Side-chain changes in a nanobody against a glyoxalase-like protein

A phenylalanine on a short loop, just after a pair of glycines, is the most distinctive residue of the site considered here. It belongs to a glyoxalase-like domain-containing protein from Micrococcales, the target for a ranked series of nanobody (VHH) variants. All structures and binding effects described are model predictions, and experiments might show something different.

The target sequence, which may be one domain of the protein: MASVLAGLDHIQLPVTDLAASSAWYERLLGFRVLTDYGSSAMLRAEGGPDLMLWEAPGHSPMKLMVSGEERPVFFLRTTEIHALAERFAAEGVDVESFDDGGFALFLKFFDPDGTLLGLIQHAA

The starting nanobody: QLQLVESGGGLVQAGGSMRLSCAASRNIINYISGWHRQAPGKQRELVAKIEGDSTSYADSVKGRFTISRDNTKNTVYLQMNSLKVEDTAVYYCAAQDEYRDDGYWGQGTQVTVSS

The predicted pose of the binder on its target:
Amino acid sequence: MASVLAGLDHIQLPVTDLAASSAWYERLLGFRVLTDYGSSAMLRAEGGPDLMLWEAPGHSPMKLMVSGEERPVFFLRTTEIHALAERFAAEGVDVESFDDGGFALFLKFFDPDGTLLGLIQHAA
Amino acid sequence: QLQLVESGGGLVQAGGSMRLSCAASRNIINYISGWHRQAPGKQRELVAKIEGDSTSYADSVKGRFTISRDNTKNTVYLQMNSLKVEDTAVYYCAAQDEYRDDGYWGQGTQVTVSS
Repeated sequence: MASVLAGLDHIQLPVTDLAASSAWYERLLGFRVLTDYGSSAMLRAEGGPDLMLWEAPGHSPMKLMVSGEERPVFFLRTTEIHALAERFAAEGVDVESFDDGGFALFLKFFDPDGTLLGLIQHAA
Repeated sequence: QLQLVESGGGLVQAGGSMRLSCAASRNIINYISGWHRQAPGKQRELVAKIEGDSTSYADSVKGRFTISRDNTKNTVYLQMNSLKVEDTAVYYCAAQDEYRDDGYWGQGTQVTVSS
């Protein structure tokens, strides 16, 4: 019997400035704006679920706290993590760390609102 | 914080055998675990990996090396047989929890294979 779920459809994030954040996600991470709903926008990368940004001025950034430590709220898969690290450095992206985890490379960074995100490149 | 301590390295003649141990400070049953090595002047390379019941190996060591673990002792092993001079390296244990966004490394143990 086939799976009853077809996949994860989208993830939602609050942002303080929808236009600025949408442009940032396009420029730095290669998302494309599919639909601009005015107070929200749906963005798409080549794979994975879509990302919906909600304009929510005054809202705190989404945080994942585990045992008193902030962790990335989600990871974006890439096979070009070194090229992205170079782009992030050139563009002044706030990178928390870039580490070899033994079986994957991990780059943790903040979006414009201070939401901690990760890039992951799995070992071949 | 997880700590990993390698032991069992040393000097061995080509064609010989050696077993490396990686003792973890706590239970690592749900971790991806494995061994990397770094020969002088070369980049560190993955040698063997164990994840659940699945194992995998670098082509250069297949049929000669076997990774295993004993979850009651929180220990990962690398059995190295038919050793060659090109196996000379510092061997590092690594572990990654599938729910974590980072990894852990031991400090390494030297393996020297003499001709």

Residues are numbered sequentially along each chain, without an antibody numbering scheme. In the starting complex, the loop phenylalanine, target F103, lay against nanobody I32, L46, K49, A94 and Q96. The nanobody's framework residues H36 and W105 formed hydrogen bonds to the target backbone at G102 and D100, respectively, and its CDR3 loop reached target R71, F75, F106 and K108. Each variant carried one mutation and was compared with the baseline, meaning the best design up to that point.

The mutation G34→L, in CDR1, greatly decreased predicted affinity. The glycine had only grazed target F103, and with leucine there the nanobody could not be placed on the target with confidence. Glycine has no side chain, so its contribution may have been to leave room for the aromatic ring.

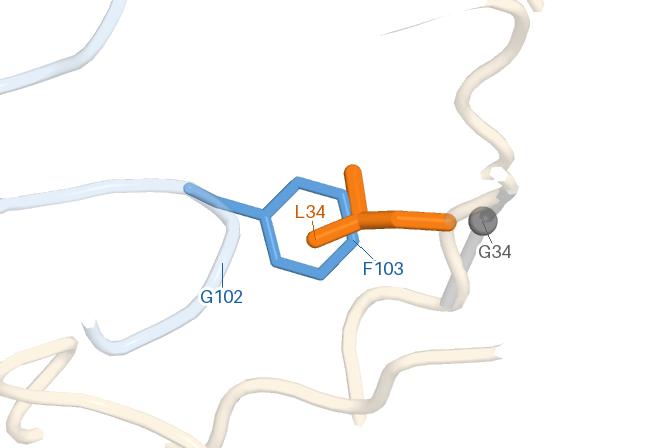
Nanobody G34→L overlaid on the baseline pose near target G102 and F103, with the old residue in gray, the new one in orange and target residues in blue. In every panel, a dashed line is a polar contact in that particular model; the text counts only contacts that most of the models share.

With G34→F, predicted binding was also far weaker. The glycine's marginal contact with target F103 gave way to a complex with no reliable arrangement. Aromatic rings can stack favorably, but they need space to do so, and this position probably lacked it.

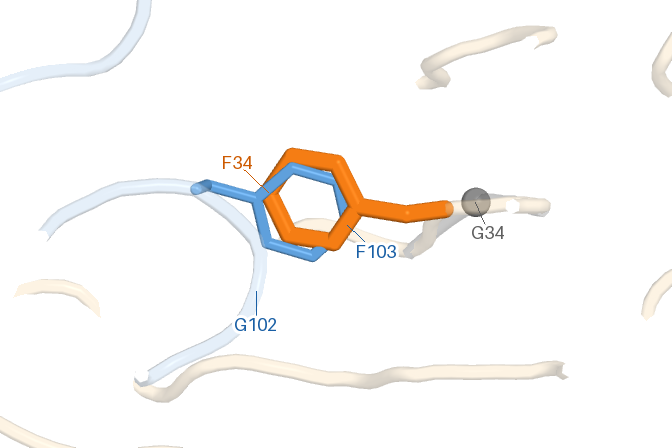
Nanobody G34→F overlaid on the baseline pose, with target G102 and F103.

The neighboring CDR1 mutation S33→G left predicted affinity essentially unchanged. Serine and glycine each made only glancing contact with target F103, which suggested that the serine hydroxyl contributed little. The starting design remained the baseline.

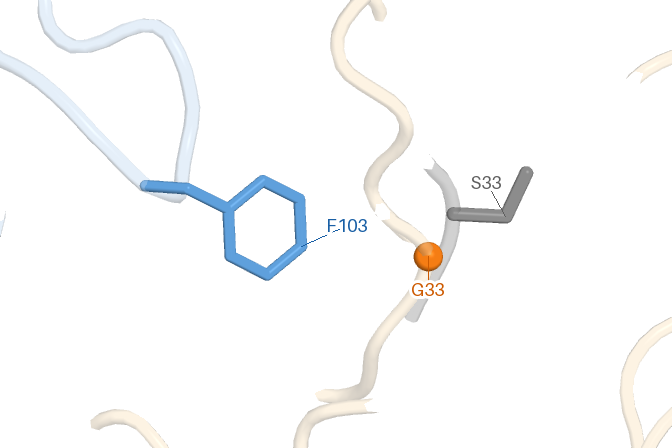
Nanobody S33→G beside target F103.

In CDR3, D101→A was expected to enhance affinity, and this variant became the baseline. The aspartate had formed salt bridges with target R71 and K108 while resting against F75 and K108. Alanine gave up the salt bridges, lay against target F75 and F106, and made a backbone hydrogen bond to K108. Nanobody Q96 also gained contact with target G101 and A104. A carboxylate pays a price for shedding water, and beside these aromatic rings that price may have exceeded what its salt bridges returned. A methyl group can cover such a surface at little cost.

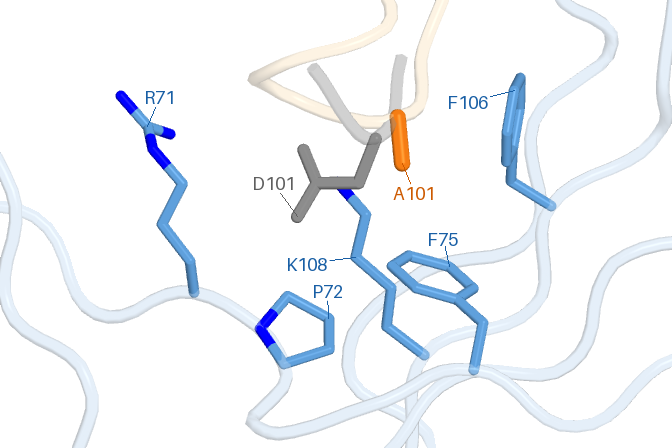
Nanobody D101→A among target R71, P72, F75, F106 and K108.

One residue further along CDR3, D102→G came out behind in the prediction. The aspartate had brushed target G101 and F106, and glycine added only a faint contact with D99. These contacts did not explain the loss, although glycine may have made the loop more flexible and so more costly to order on binding.

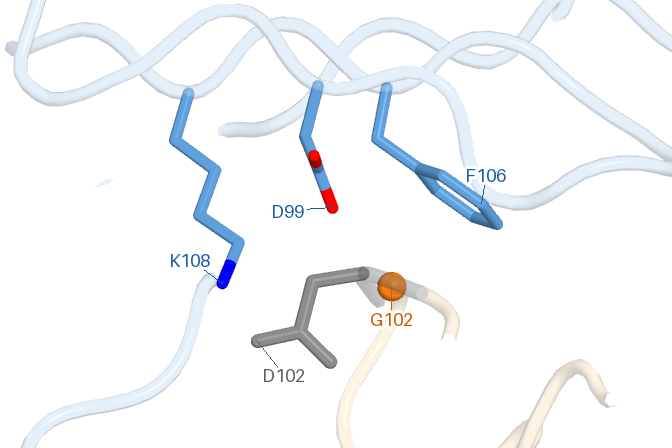
Nanobody D102→G with target D99, F106 and K108.

At the same position, D102→N increased predicted affinity and was carried forward. Whereas the aspartate had hardly engaged the target, asparagine settled against target D99, and nanobody Y99 gained packing and a hydrogen bond with target R71. Asparagine has nearly the shape of aspartate but no charge, so it can approach an acidic residue without repulsion. Since glycine had also removed the charge, the benefit probably depended on keeping a side chain as well.

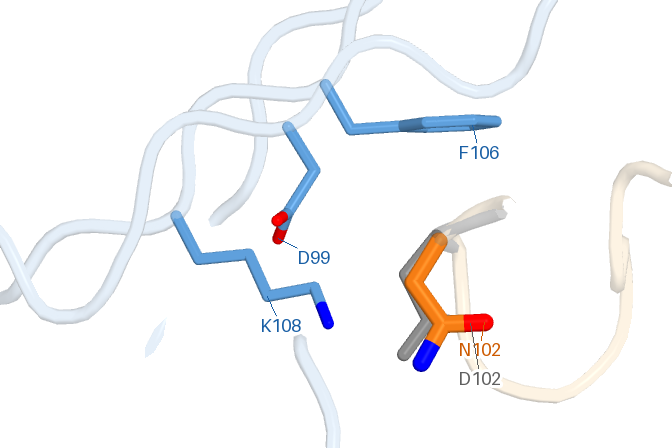
Nanobody D102→N with target D99, F106 and K108.

The CDR3 mutation Q96→A was expected to reduce affinity sharply. In the baseline, the glutamine lay against target G101, F103, A104 and F106 and formed hydrogen bonds to the backbone of F103 and A104. Alanine retained only the contacts with G101 and F106. The effects spread, as nanobody R44 lost a salt bridge to target D100 and nanobody Y99 lost its hold on target R71. New contacts from nanobody H36, E98 and R100, to target F103, F106 and R71 respectively, did not compensate. The glutamine appeared to help position the target loop against the rest of the nanobody.

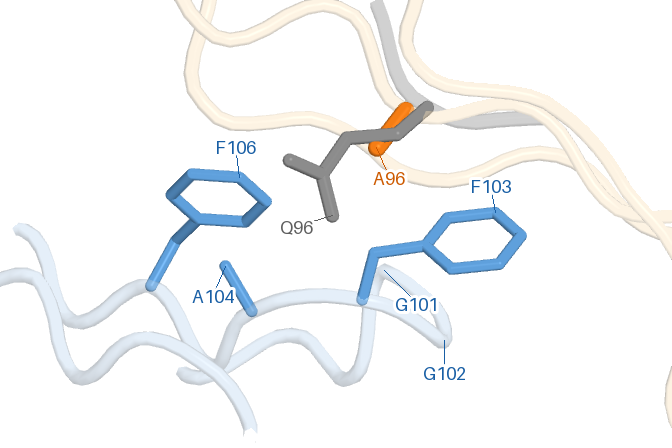
Nanobody Q96→A beside target G101, G102, F103, A104 and F106.

The Q96→F variant fell far behind the baseline in the prediction. No dependable complex emerged, so nothing could be said about what replaced the glutamine's contacts. A phenyl ring might seem a natural partner for target F103 and F106, but it cannot reproduce an amide's hydrogen bonds and may have been too bulky for the space.

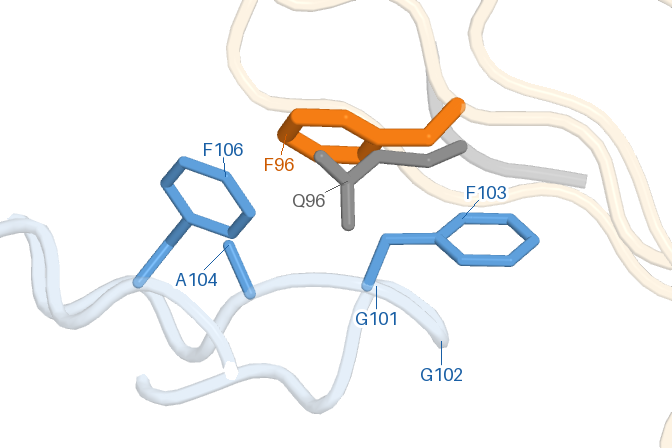
Nanobody Q96→F beside target G101, G102, F103, A104 and F106.

Predicted binding was weaker with A101→E, in CDR3. Glutamate formed salt bridges with target R71 and K108 and lay against F106 and K108, but it lacked alanine's contact with F75 and the backbone hydrogen bond to K108. Nanobody Q96 also lost contact with target F106, as did nanobody Y99 with target R71. As with aspartate here, pairing opposite charges seemed to be worth less than the fit of a small nonpolar group.

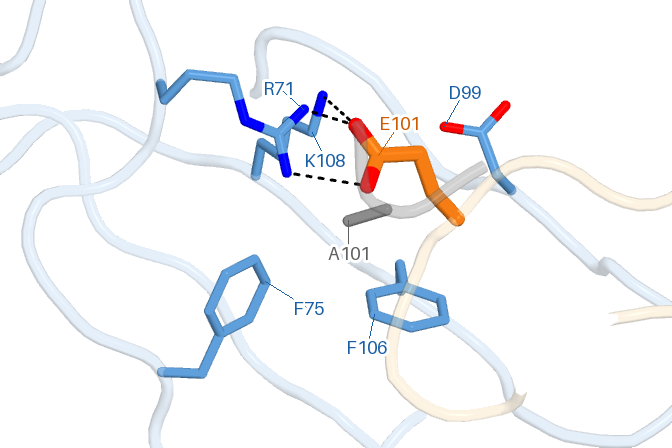
Nanobody A101→E among target R71, F75, D99, F106 and K108.

The CDR3 mutation Y99→T came out ahead in the prediction and joined A101 and N102 in the baseline. Tyrosine had rested against target V66 and R71 and formed a hydrogen bond with R71. With threonine, there was just a backbone hydrogen bond to R71. The contacts alone did not account for the gain. One possibility is that threonine, which branches close to the backbone, favored a loop shape suited to binding.

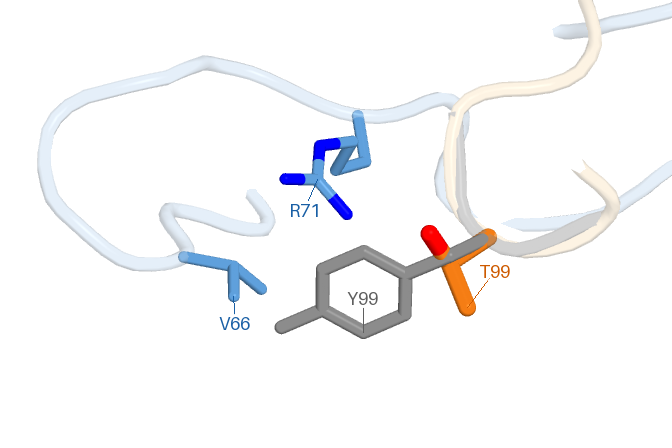
Nanobody Y99→T near target V66 and R71.

With G103→H, also in CDR3, predicted affinity decreased steeply. The glycine had skimmed target D99, D100 and G101, whereas the histidine variant had no well-defined position on the target. The ring may have crowded that stretch of the target, or CDR3 may have needed backbone angles that glycine adopts most easily.

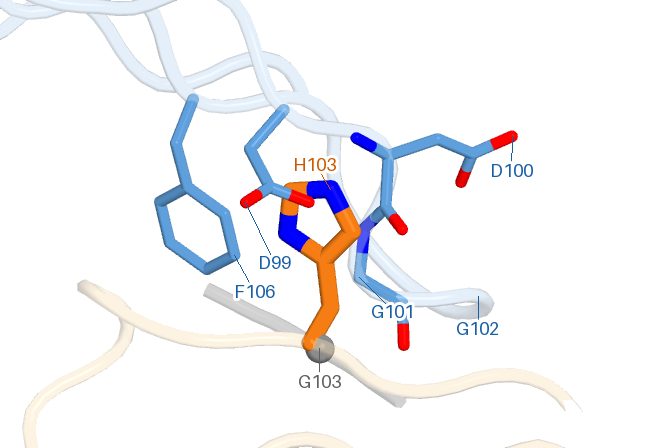
Nanobody G103→H overlaid on the baseline pose, with target D99, D100, G101, G102 and F106.

Back in CDR1, G34→V made predicted binding much weaker. The glycine still lay at the edge of target F103, and valine left the binding geometry unresolved. Valine is smaller than leucine or phenylalanine, so the result suggested that even moderate bulk was too much here.

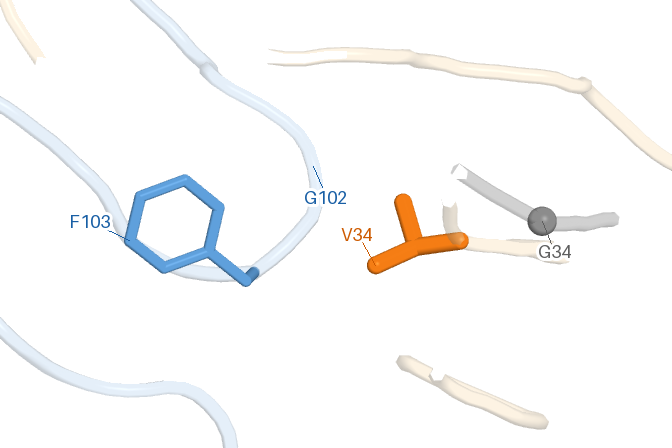
Nanobody G34→V near target G102 and F103.

The mutation G34→F, now made on the baseline with the altered CDR3, was again expected to reduce affinity greatly. Replacing the glycine beside target F103 once more yielded no trustworthy complex. The CDR3 changes had apparently done nothing to relax the restriction in CDR1.

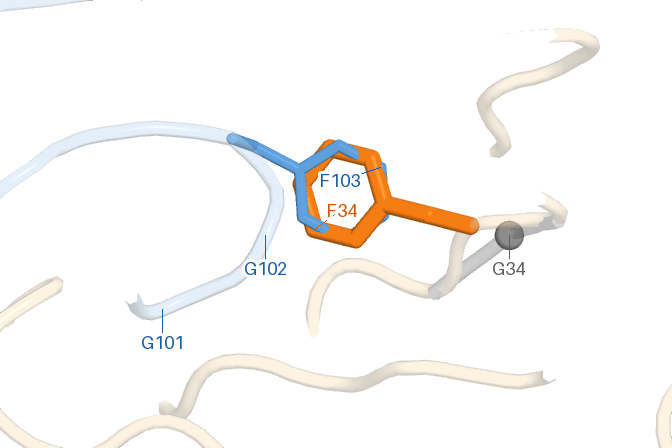
Nanobody G34→F overlaid on the baseline pose, with target G101, G102 and F103.

The reversion A101→D caused a large decrease in predicted affinity. Alanine had been seated against target F75 and F106, and with aspartate restored the model could not settle on a binding mode. The direction agreed with the earlier comparisons at this position. Yet the starting design had formed a modelled complex with this same aspartate, so its effect probably depended on the neighboring CDR3 residues.

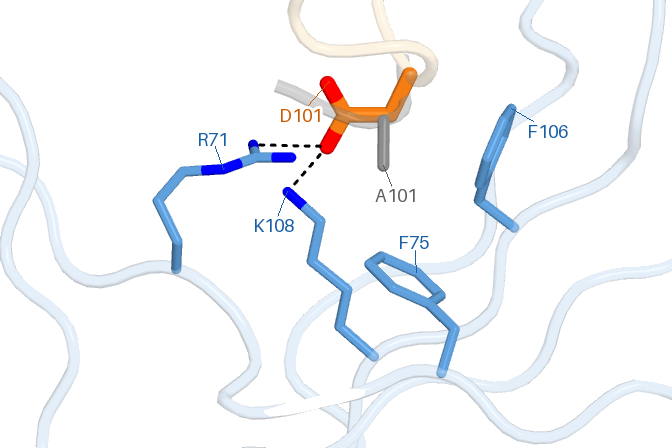
Nanobody A101→D among target R71, F75, F106 and K108.

The Q96→M variant came out behind in the prediction. Methionine, unbranched and similar in length to glutamine, preserved the packing against target G101, F103, A104 and F106, and nanobody H36 gained contact with target F103. The hydrogen bonds to the target backbone were gone, however. Because the same packing partners remained, this comparison gave the clearest indication that the amide itself mattered.

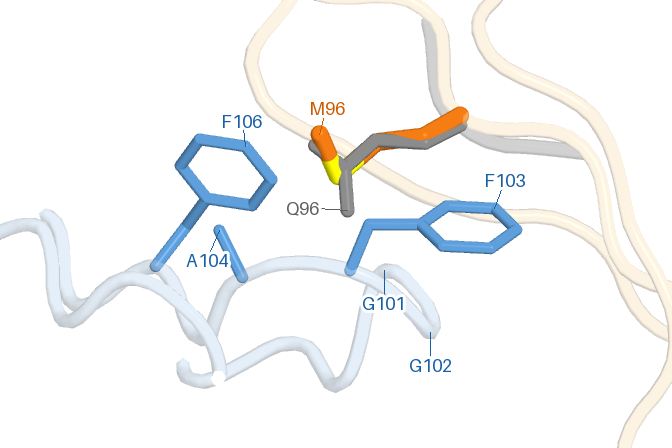
Nanobody Q96→M beside target G101, G102, F103, A104 and F106.

With Q96→L, predicted binding was far weaker. Leucine touched target G101, F103 and F106, and nanobody H36 again met target F103, but the contact with target A104 was lost along with the backbone hydrogen bonds. Alanine had also failed to reach A104. The milder loss with methionine therefore suggested that this position rewarded reach as well as hydrogen bonding.

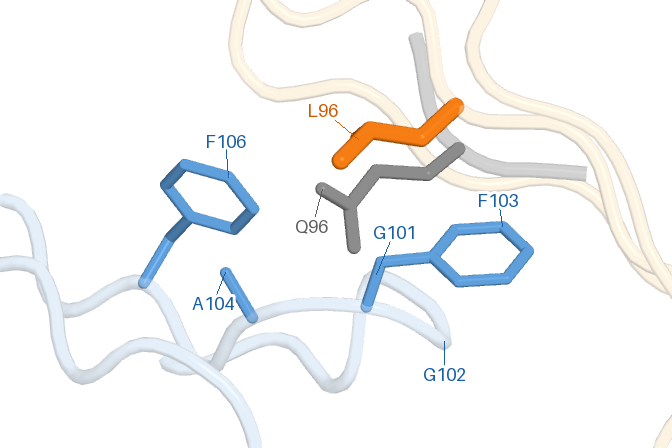
Nanobody Q96→L beside target G101, G102, F103, A104 and F106.

The best design of the series was Y99→T/D101→A/D102→N. Its predicted binding was far stronger than that of the starting nanobody, and its interface was modelled with moderate confidence.

Its sequence: QLQLVESGGGLVQAGGSMRLSCAASRNIINYISGWHRQAPGKQRELVAKIEGDSTSYADSVKGRFTISRDNTKNTVYLQMNSLKVEDTAVYYCAAQDETRANGYWGQGTQVTVSS

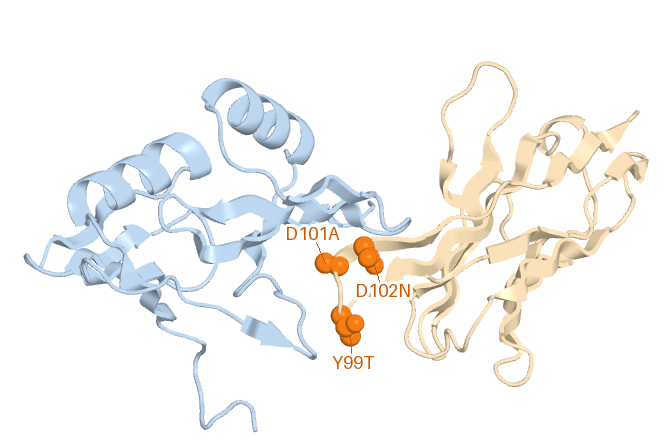
The whole final complex, with the target in pale blue, the nanobody in pale orange and the side chains of Y99→T/D101→A/D102→N as orange spheres.

Against this target, the predictions favored a binder that surrounded the F103 ring and formed hydrogen bonds to the backbone around it. Nanobody I32, L46, K49 and A94 supplied packing, H36 and W105 bonded to the target backbone, and R44 paired with target D100, although none of these positions was varied. Nanobody Q96 provided both packing and hydrogen bonds, and none of the nonpolar replacements tried could match it.

Further along the nanobody's CDR3, the predictions favored threonine over tyrosine at 99, a small nonpolar side chain at 101 against target F75 and F106, and a neutral amide at 102 beside target D99. Nanobody R100, also unvaried, made a salt bridge with target E69 and a backbone hydrogen bond to K108, despite lying near the like charge of target R71. The choices to avoid in the nanobody were an acidic residue at 101, even one that could form salt bridges, glycine at 102, and added bulk at G34 or G103, where glycine scarcely met the target yet every replacement tried was expected to reduce affinity greatly.